Client: What surface of the target does this binder cover?

Consultant: Mostly a stretch of beta strands, with hydrophobic side chains beside a few polar ones, on a thioesterase domain-containing protein from Agaricales.

Client: Here is the target, possibly one domain of that protein: MATSTNAPPHALQHKGRPHFDTSQVAGNAPEEIKRVLGDPRTFFASFLKPGERPLNGFGKDIMERMTVTELSILQKAEEPEKMEGRAVLEVDVSEDMVNGGGNIHGGCSAFLIDMASSFALTALNLYETGRKHPSVSQSLNVVYHSPAAIGERIRLVNTTLTVGKRTESVRTESTPSFFNPLRIRFSLGSDQIWNVTHHRLVASGVHIKMMPSKPKANL

And here is the starting 63-residue minibinder: SERETEQLYLRTGKQLIKMFPELTDEERRAALEFLREEAKKVKSVKRELEKLADYIERELKKQ

Predicted starting complex, target first:
């Protein structure tokens, strides 16, 4: 019997929810990645350190209404050893998302892209390194194309397209044999918001994300 | 529109140049790869993205 071993060699350091029904999430991401990322309500809480208090955070109610519909790790056509991360989320436009005219607020669109692009990056990071890190947007550029009104459904399509990887130094006496020192500190990707009800593009964006810097030690 | 798409990529390119001092060589190459790949996909900005990628590539060789 022959087996393929092209899946990532590293165990995930995060288990996710063992009872989450991963069949609800399309795409080819490994099941264990779907368990980590498939429920937006627990996604951001999973970055809390022990003892940290959860915050209500900007847009929390909106995020809790969203559905993760796809998580994928895609090979590049011309460079099959390089991967892209893809995440698709959906939500209905509701009153807390709109401007005075009843259409999605441009600021809400930017927030949604910023938040949803983190799912694509985290999927890729888990696949490549077995870990997730908080990341912050260094730059998010958004252009707006058409409206989405209250009651219409939108789909966010987010792709982490290129990453800068680095190898971190590790302590040999504390390093498990399955530990992967590879880190993704820098990433670039593209994002779209589609009005599913009317089949048109609402917004598009390009994001640059970085892993936050650690405080330097005092001398 | 094509004009708005052009603005999106031009702003991104300028931001990448501003970030260069903080990026490693591999991170700079990832930025370069992004611009060249997007140039293949987005015909309306192909020339501008390739010019920016060429500029970034030259700056990589100086540093």
């Amino acid at each position: 019997m022959a087996t393929s071993t092209n899946a990532p060699p590293h165990a995930l350091q995060h288990k996710g929810r063992p009872h989450f029904d991963t069949s609800q999430v399309a795409g080819n991401a490994p099941e264990e990645i779907k368990r980590v990322l498939g429920d937006p309500r627990t996604f951001f809480a999973s970055f809390l350190k022990p003892g940290e208090r959860p915050l209500n955070g900007f847009g929390k109610d909106i995020m809790e209404r969203m559905t993760v519909t796809e998580l994928s790790i895609l090979q590049k056509a011309e460079e099959p050893e390089k991967m892209e991360g893809r995440a698709v989320l959906e939500v209905d436009v509701s009153e807390d998302m709109v401007n005075g005219g009843g259409n999605i607020h441009g600021g809400c669109s930017a927030f949604l892209i910023d938040m949803a692009s983190s799912f694509a990056l985290t999927a890729l990071n888990l696949y490549e390194t077995g870990r997730k890190h908080p990341s912050v947007s260094q730059s998010l550029n958004v252009v707006y194309h058409s409206p989405a009104a209250i009651g219409e459904r939108i789909r966010l399509v987010n792709t982490t397209l290129t990453v800068g990887k680095r190898t971190e130094s590790v302590r040999t006496e504390s390093t498990p044999s399955f530990f992967n020192p590879l880190r993704i500190r820098f990433s670039l990707g593209s994002d779209q918001i589609w009005n599913v009800t009317h089949h048109r593009l609402v917004a598009s964006g390009v994001h640059i994300k970085m892993m936050p810097s650690k405080p330097k030690a005092n001398l | 529109s094509e004009r708005e798409t052009e603005q999106l990529y031009l702003r991104t390119g300028k931001q990448l140049i501003k970030m260069f001092p903080e990026l490693t060589d591999e991170e700079r190459r990832a930025a370069l790869e992004f611009l060249r790949e997007e140039a293949k996909k987005v015909k309306s900005v192909k020339r501008e993205l390739e010019k920016l990628a060429d500029y970034i590539e030259r700056e990589l060789k100086k540093q």

Consultant: The structures are computer models, and every effect on binding is predicted from them, not measured. Each step edits the incumbent, the best design so far, and edits carry forward only when they improve on it.

Client: What happens with E4L and T12H?

Consultant: In the binder's first helix, Glu4 rests on target Val143, while Thr12 hydrogen-bonds to target Asn141 and touches Val206. Predicted affinity is far lower, and no reliable pose emerges. Histidine may crowd the site, though either edit could be responsible.

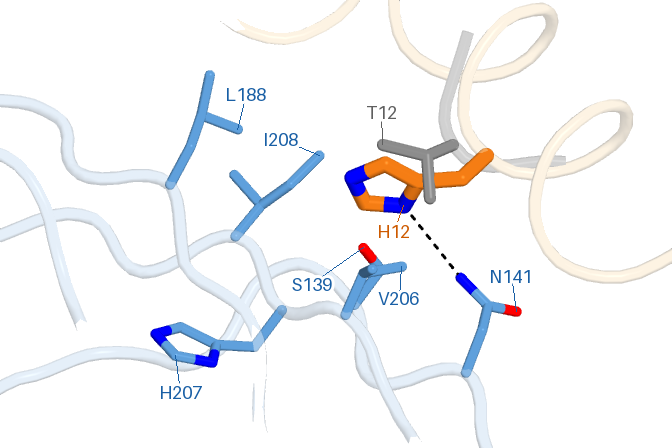
T12H is shown near target Asn141 and Val206, with the old side chain gray, the new one orange and target residues blue. Throughout, dashed lines are the polar contacts of just the one model drawn; the text counts only contacts that most of the models share.

Client: And E27V?

Consultant: Glu27, in the second helix, touches target Gly164 and Phe186 and forms a salt bridge with Arg185. The variant comes out far behind in the prediction. It has no dependable placement, plausibly because valine cannot pair with the arginine.

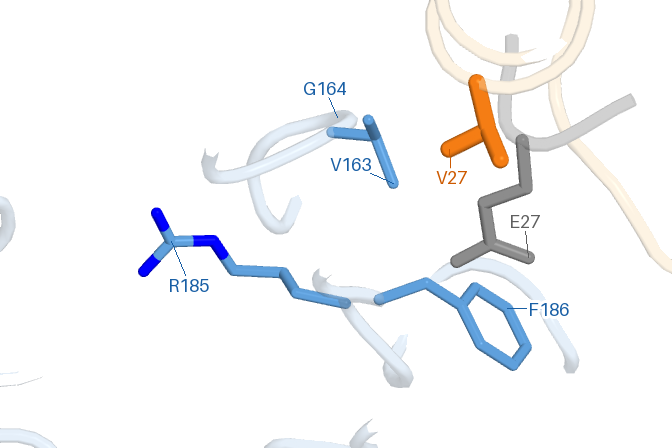
E27V is shown with target Arg185 and Phe186.

Client: What about E27R with E38R?

Consultant: Glu27 has that bridge, while Glu38 only grazes target Leu161. This is expected to be a much weaker binder, with no trustworthy pose. Repulsion from target Arg185 is plausible, but the edits are not separated.

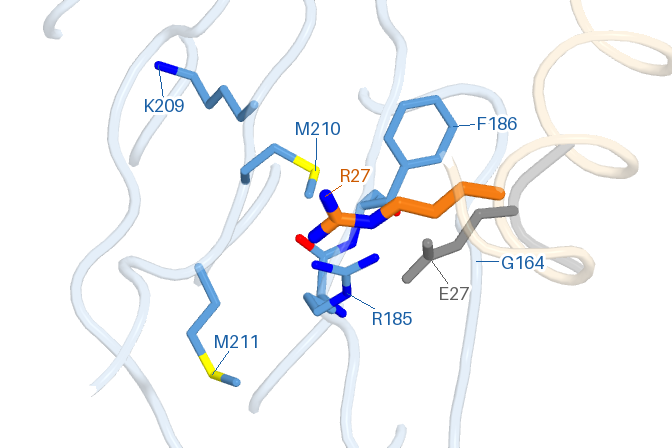
E27R, laid onto the earlier design's pose, appears near target Arg185 and Phe186.

Client: How does L23K fare?

Consultant: Leu23, in the loop between those helices, leans on target Phe186. Predicted affinity is far lower. No convincing pose remains, suggesting that a charge suits this hydrophobic contact poorly.

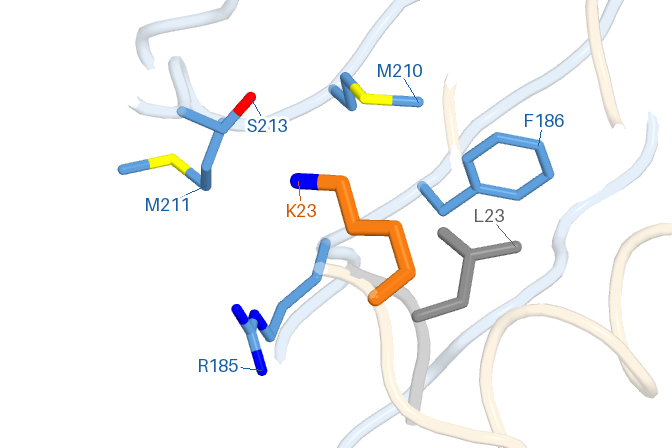
L23K is shown with target Phe186 and Met210.

Client: And L8M?

Consultant: Leu8 lies across target Asn141, Val143, Ser204, Gly205 and Val206. The edit comes out ahead in the prediction and joins the incumbent. Met8 trades the Ser204 contact for Val142 and keeps the rest; its flexible, unbranched chain may settle better against the strands.

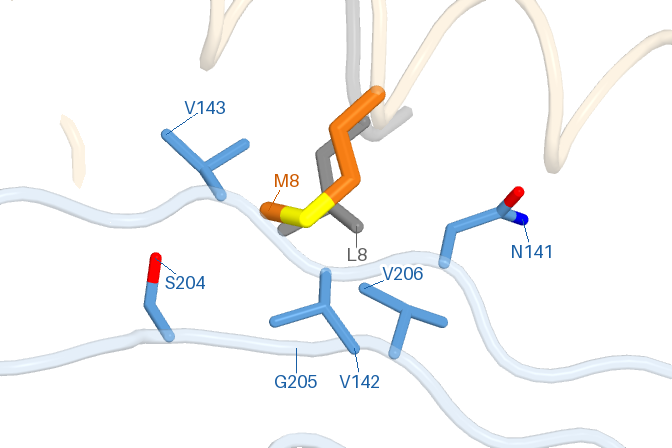
L8M is shown with target Asn141, Val142, Val143 and Val206.

Client: What do E26Q and F34V do?

Consultant: Glu26 touches target Lys165 and sits near the like-charged Glu81; Phe34 covers target Leu188, Gly189 and Val206. Predicted affinity is much lower. Gln26 has no lasting contact, and Val34 meets Leu161, Thr162 and Leu188. Binder Glu27 also switches its bridge from Arg185 to Arg166. Losing the ring may shift the helix, though neither edit is isolated.

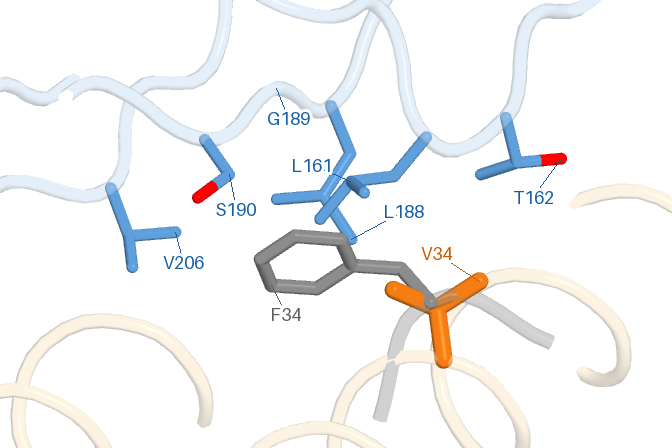
F34V is shown with target Leu161, Leu188 and Val206.

Client: And F34I alone?

Consultant: It replaces the same ring over target Leu188, Gly189 and Val206, and comes out far behind in the prediction. The pose is unresolved. Hydrophobicity alone seems insufficient, so the broad, flat shape probably matters.

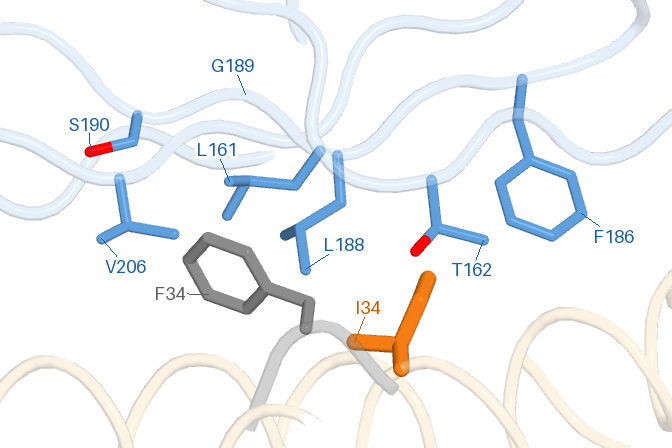
F34I is shown with target Leu188, Gly189 and Val206.

Client: What about M8L with A30K?

Consultant: Met8 spans the target strands around Val142 and Val206, and Ala30 touches target Val163. This is expected to be a far weaker binder. Leu8 loses Val142, while Lys30 still touches Val163. Undoing the earlier gain probably contributes, but these contacts hardly explain so large a drop.

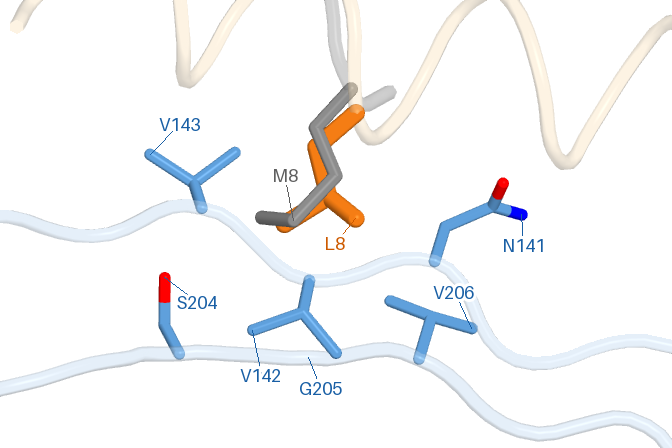
M8L is shown with target Val142, Val143 and Val206.

Client: And S1P with A30D?

Consultant: Ser1 only brushes target His145, and Ala30 sits against Val163. Predicted affinity is lower. Pro1 stays peripheral, Asp30 contacts target Phe186 instead, and binder Met19 loses Phe186. A carboxylate may be unwelcome among these nonpolar groups, although proline could contribute.

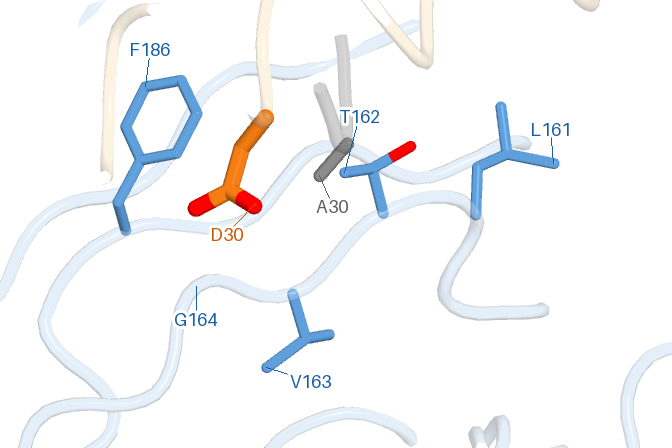
A30D is shown with target Val163 and Phe186.

Client: How does M8K do?

Consultant: Met8 contacts target Asn141 through Val143, plus Gly205 and Val206. This step comes out far behind in the prediction. Lys8 hydrogen-bonds to Ser204 but loses Val142, and the new bond probably cannot repay the cost of partly burying a charge.

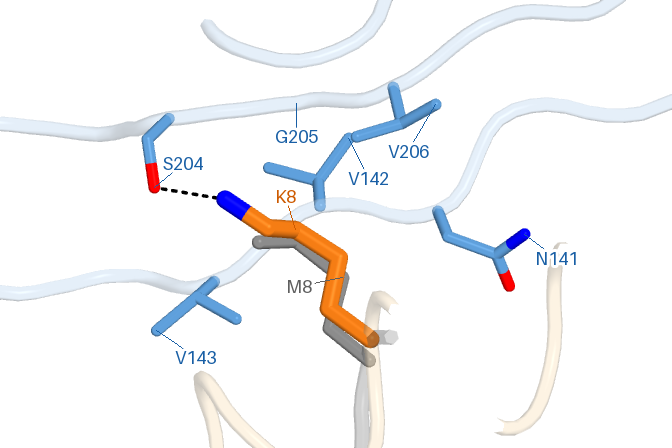
M8K is shown with target Val142 and Ser204.

Client: What about E22Y and F34L?

Consultant: Glu22 has a backbone hydrogen bond with target Arg185, and Phe34 covers the Leu188 patch. Predicted affinity is far lower, with no reliable arrangement. Leucine may be another poor substitute for the ring, but tyrosine's share is unknown.

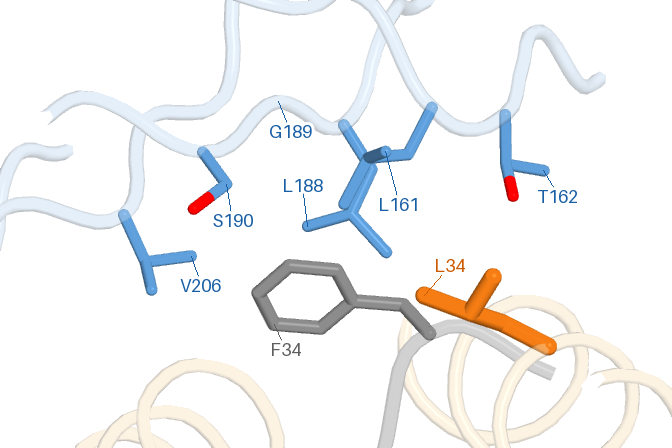
F34L is shown with target Leu188, Gly189 and Val206.

Client: And R11I with F34K?

Consultant: Arg11 hydrogen-bonds to target Asn141, while Phe34 occupies its hydrophobic patch. The variant is expected to be a much weaker binder. It has no settled pose; the lost hydrogen bond, a charge on that patch, or both could be the cause.

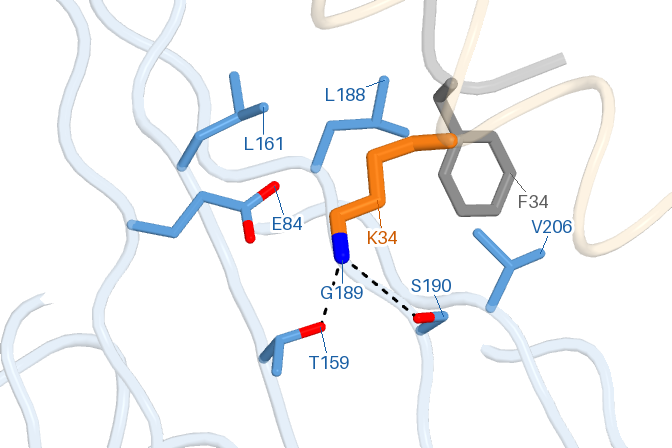
F34K is shown with target Leu161, Leu188 and Val206.

Client: What if F34K comes with R29K?

Consultant: Arg29 makes no persistent target contact, unlike Phe34 on Leu188, Gly189 and Val206. Predicted affinity is again far lower, and the placement uncertain. Since R29K is conservative, F34K is the likelier cause.

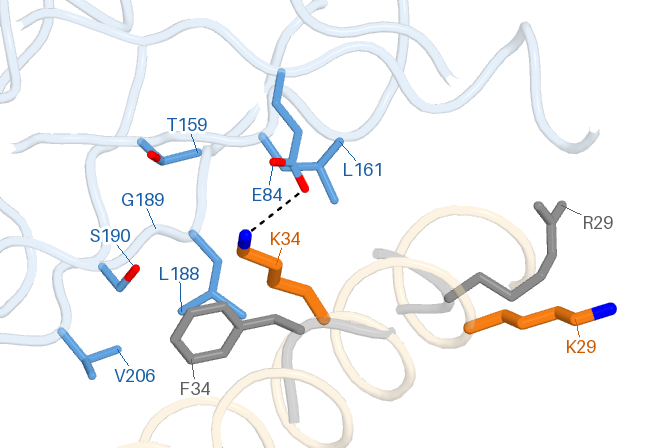
F34K and R29K are shown with target Leu188 and Val206.

Client: And A30P?

Consultant: Ala30 meets target Val163 from within the second helix. The edit comes out far behind in the prediction. Pro30 keeps that contact, but binder Phe34 loses Gly189. Proline lacks the amide hydrogen that helices rely on, so it may distort this one.

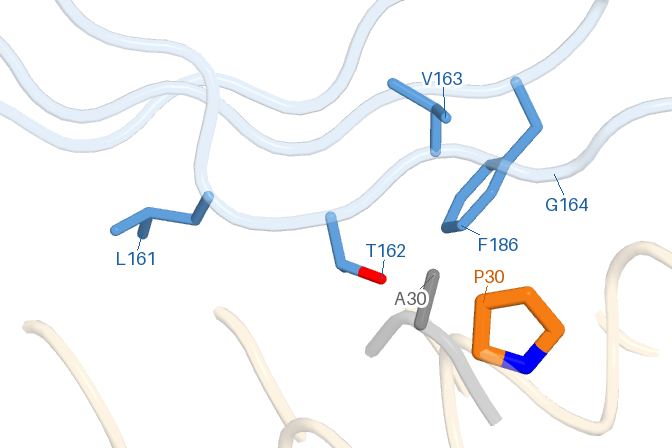
A30P is shown with target Thr162 and Val163.

Client: What happens with R11A and L23Y?

Consultant: Arg11 bonds to target Asn141, and in the incumbent Leu23 touches target Phe186 and Met210. This is expected to be a weaker binder. Ala11 scarcely reaches Asn141. Tyr23 keeps both partners, but binder Met19 loses Phe186 and Ile208. The missing bond or crowding by tyrosine could explain it.

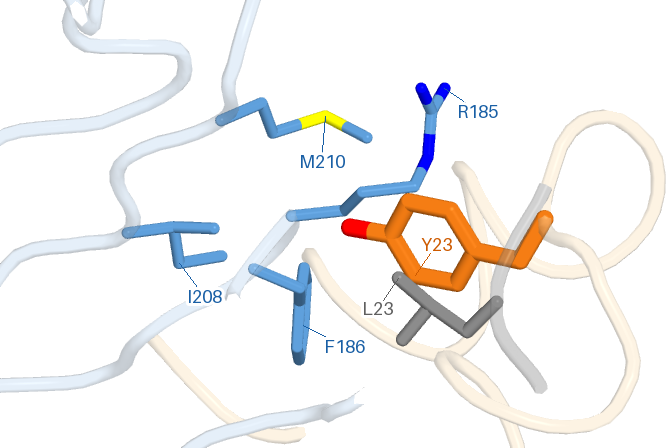
L23Y is shown with target Phe186, Ile208 and Met210.

Client: And Q15R with F34Y?

Consultant: Gln15 hydrogen-bonds to target Ser139 and Asn141; Phe34 lies on Leu188, Gly189 and Val206. Predicted affinity is much lower. Arg15 touches Ser139 and Ile208 but forms neither bond, while Tyr34 contacts only Leu161 and Leu188. Both the lost bonds and the added hydroxyl may hurt.

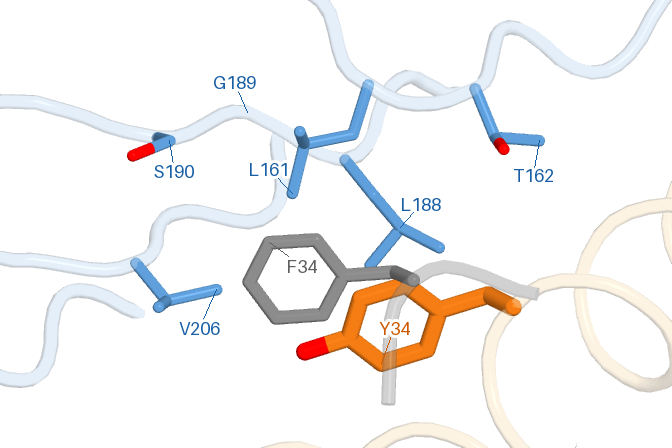
F34Y is shown with target Leu161, Leu188 and Val206.

Client: How about S1D?

Consultant: Ser1 just skims target His145. Predicted affinity is essentially unchanged, so the incumbent stays. Asp1 only grazes Val143 and His145, probably too lightly to matter.

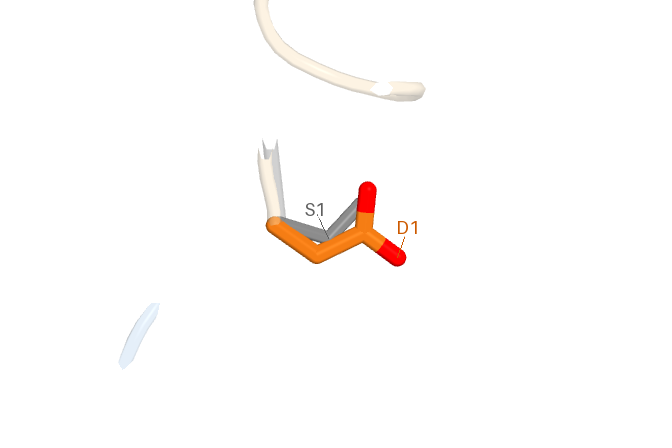
S1D is shown with no target residue close enough to draw.

Client: And T5I with A30V?

Consultant: Thr5 hardly reaches target Val143 and His145, and Ala30 touches only Val163. The pair comes out ahead in the prediction and is kept. Ile5 rests against His145, and Val30 spans target Leu161, Thr162 and Val163. Both plausibly add nonpolar packing, so neither gets sole credit.

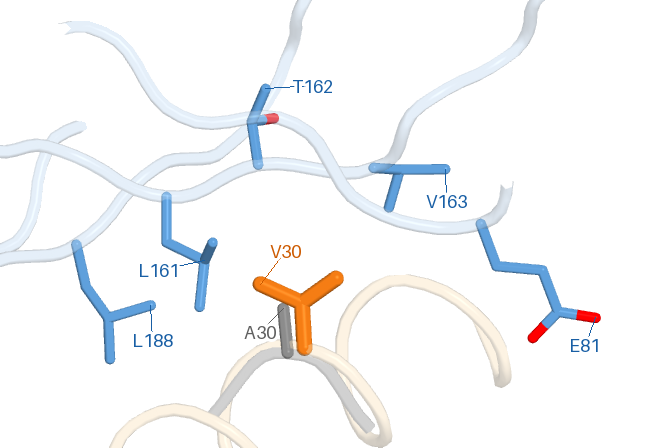
A30V is shown with target Leu161, Thr162 and Val163.

Client: Which design is best overall?

Consultant: The one carrying T5I, L8M and A30V, with a confidently modelled interface and far higher predicted affinity than the start: SEREIEQMYLRTGKQLIKMFPELTDEERRVALEFLREEAKKVKSVKRELEKLADYIERELKKQ

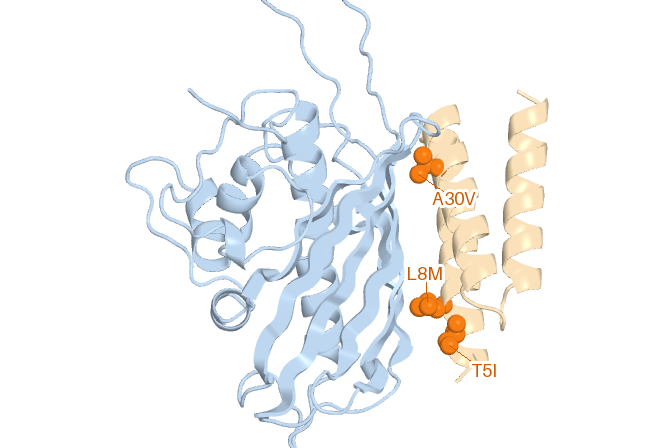
The whole final complex shows the target in pale blue and the binder in pale orange, with T5I, L8M and A30V as orange spheres.

Client: So what does this target want from a binder?

Consultant: The predictions favor well-fitted hydrophobic side chains across its strands. Single edits support binder Phe34 over target Leu188, Gly189 and Val206, binder Met8 along target Asn141 to Val143, and binder Leu23 against target Phe186. They also support the acidic binder Glu27 opposite target Arg185.

Binder Ile5 and Val30 are favored as a pair. Binder Arg11, Thr12 and Gln15 hydrogen-bond to target Asn141 and look worth keeping, though each changes only alongside another edit. Binder Leu16 and Met19 cover target Phe186 and Ile208 but are untested.

The predictions argue against lysine at binder positions 8 and 23, proline and probably charges at 30, removing the acid at 27, and exchanging the ring at 34 for an aliphatic or charged side chain.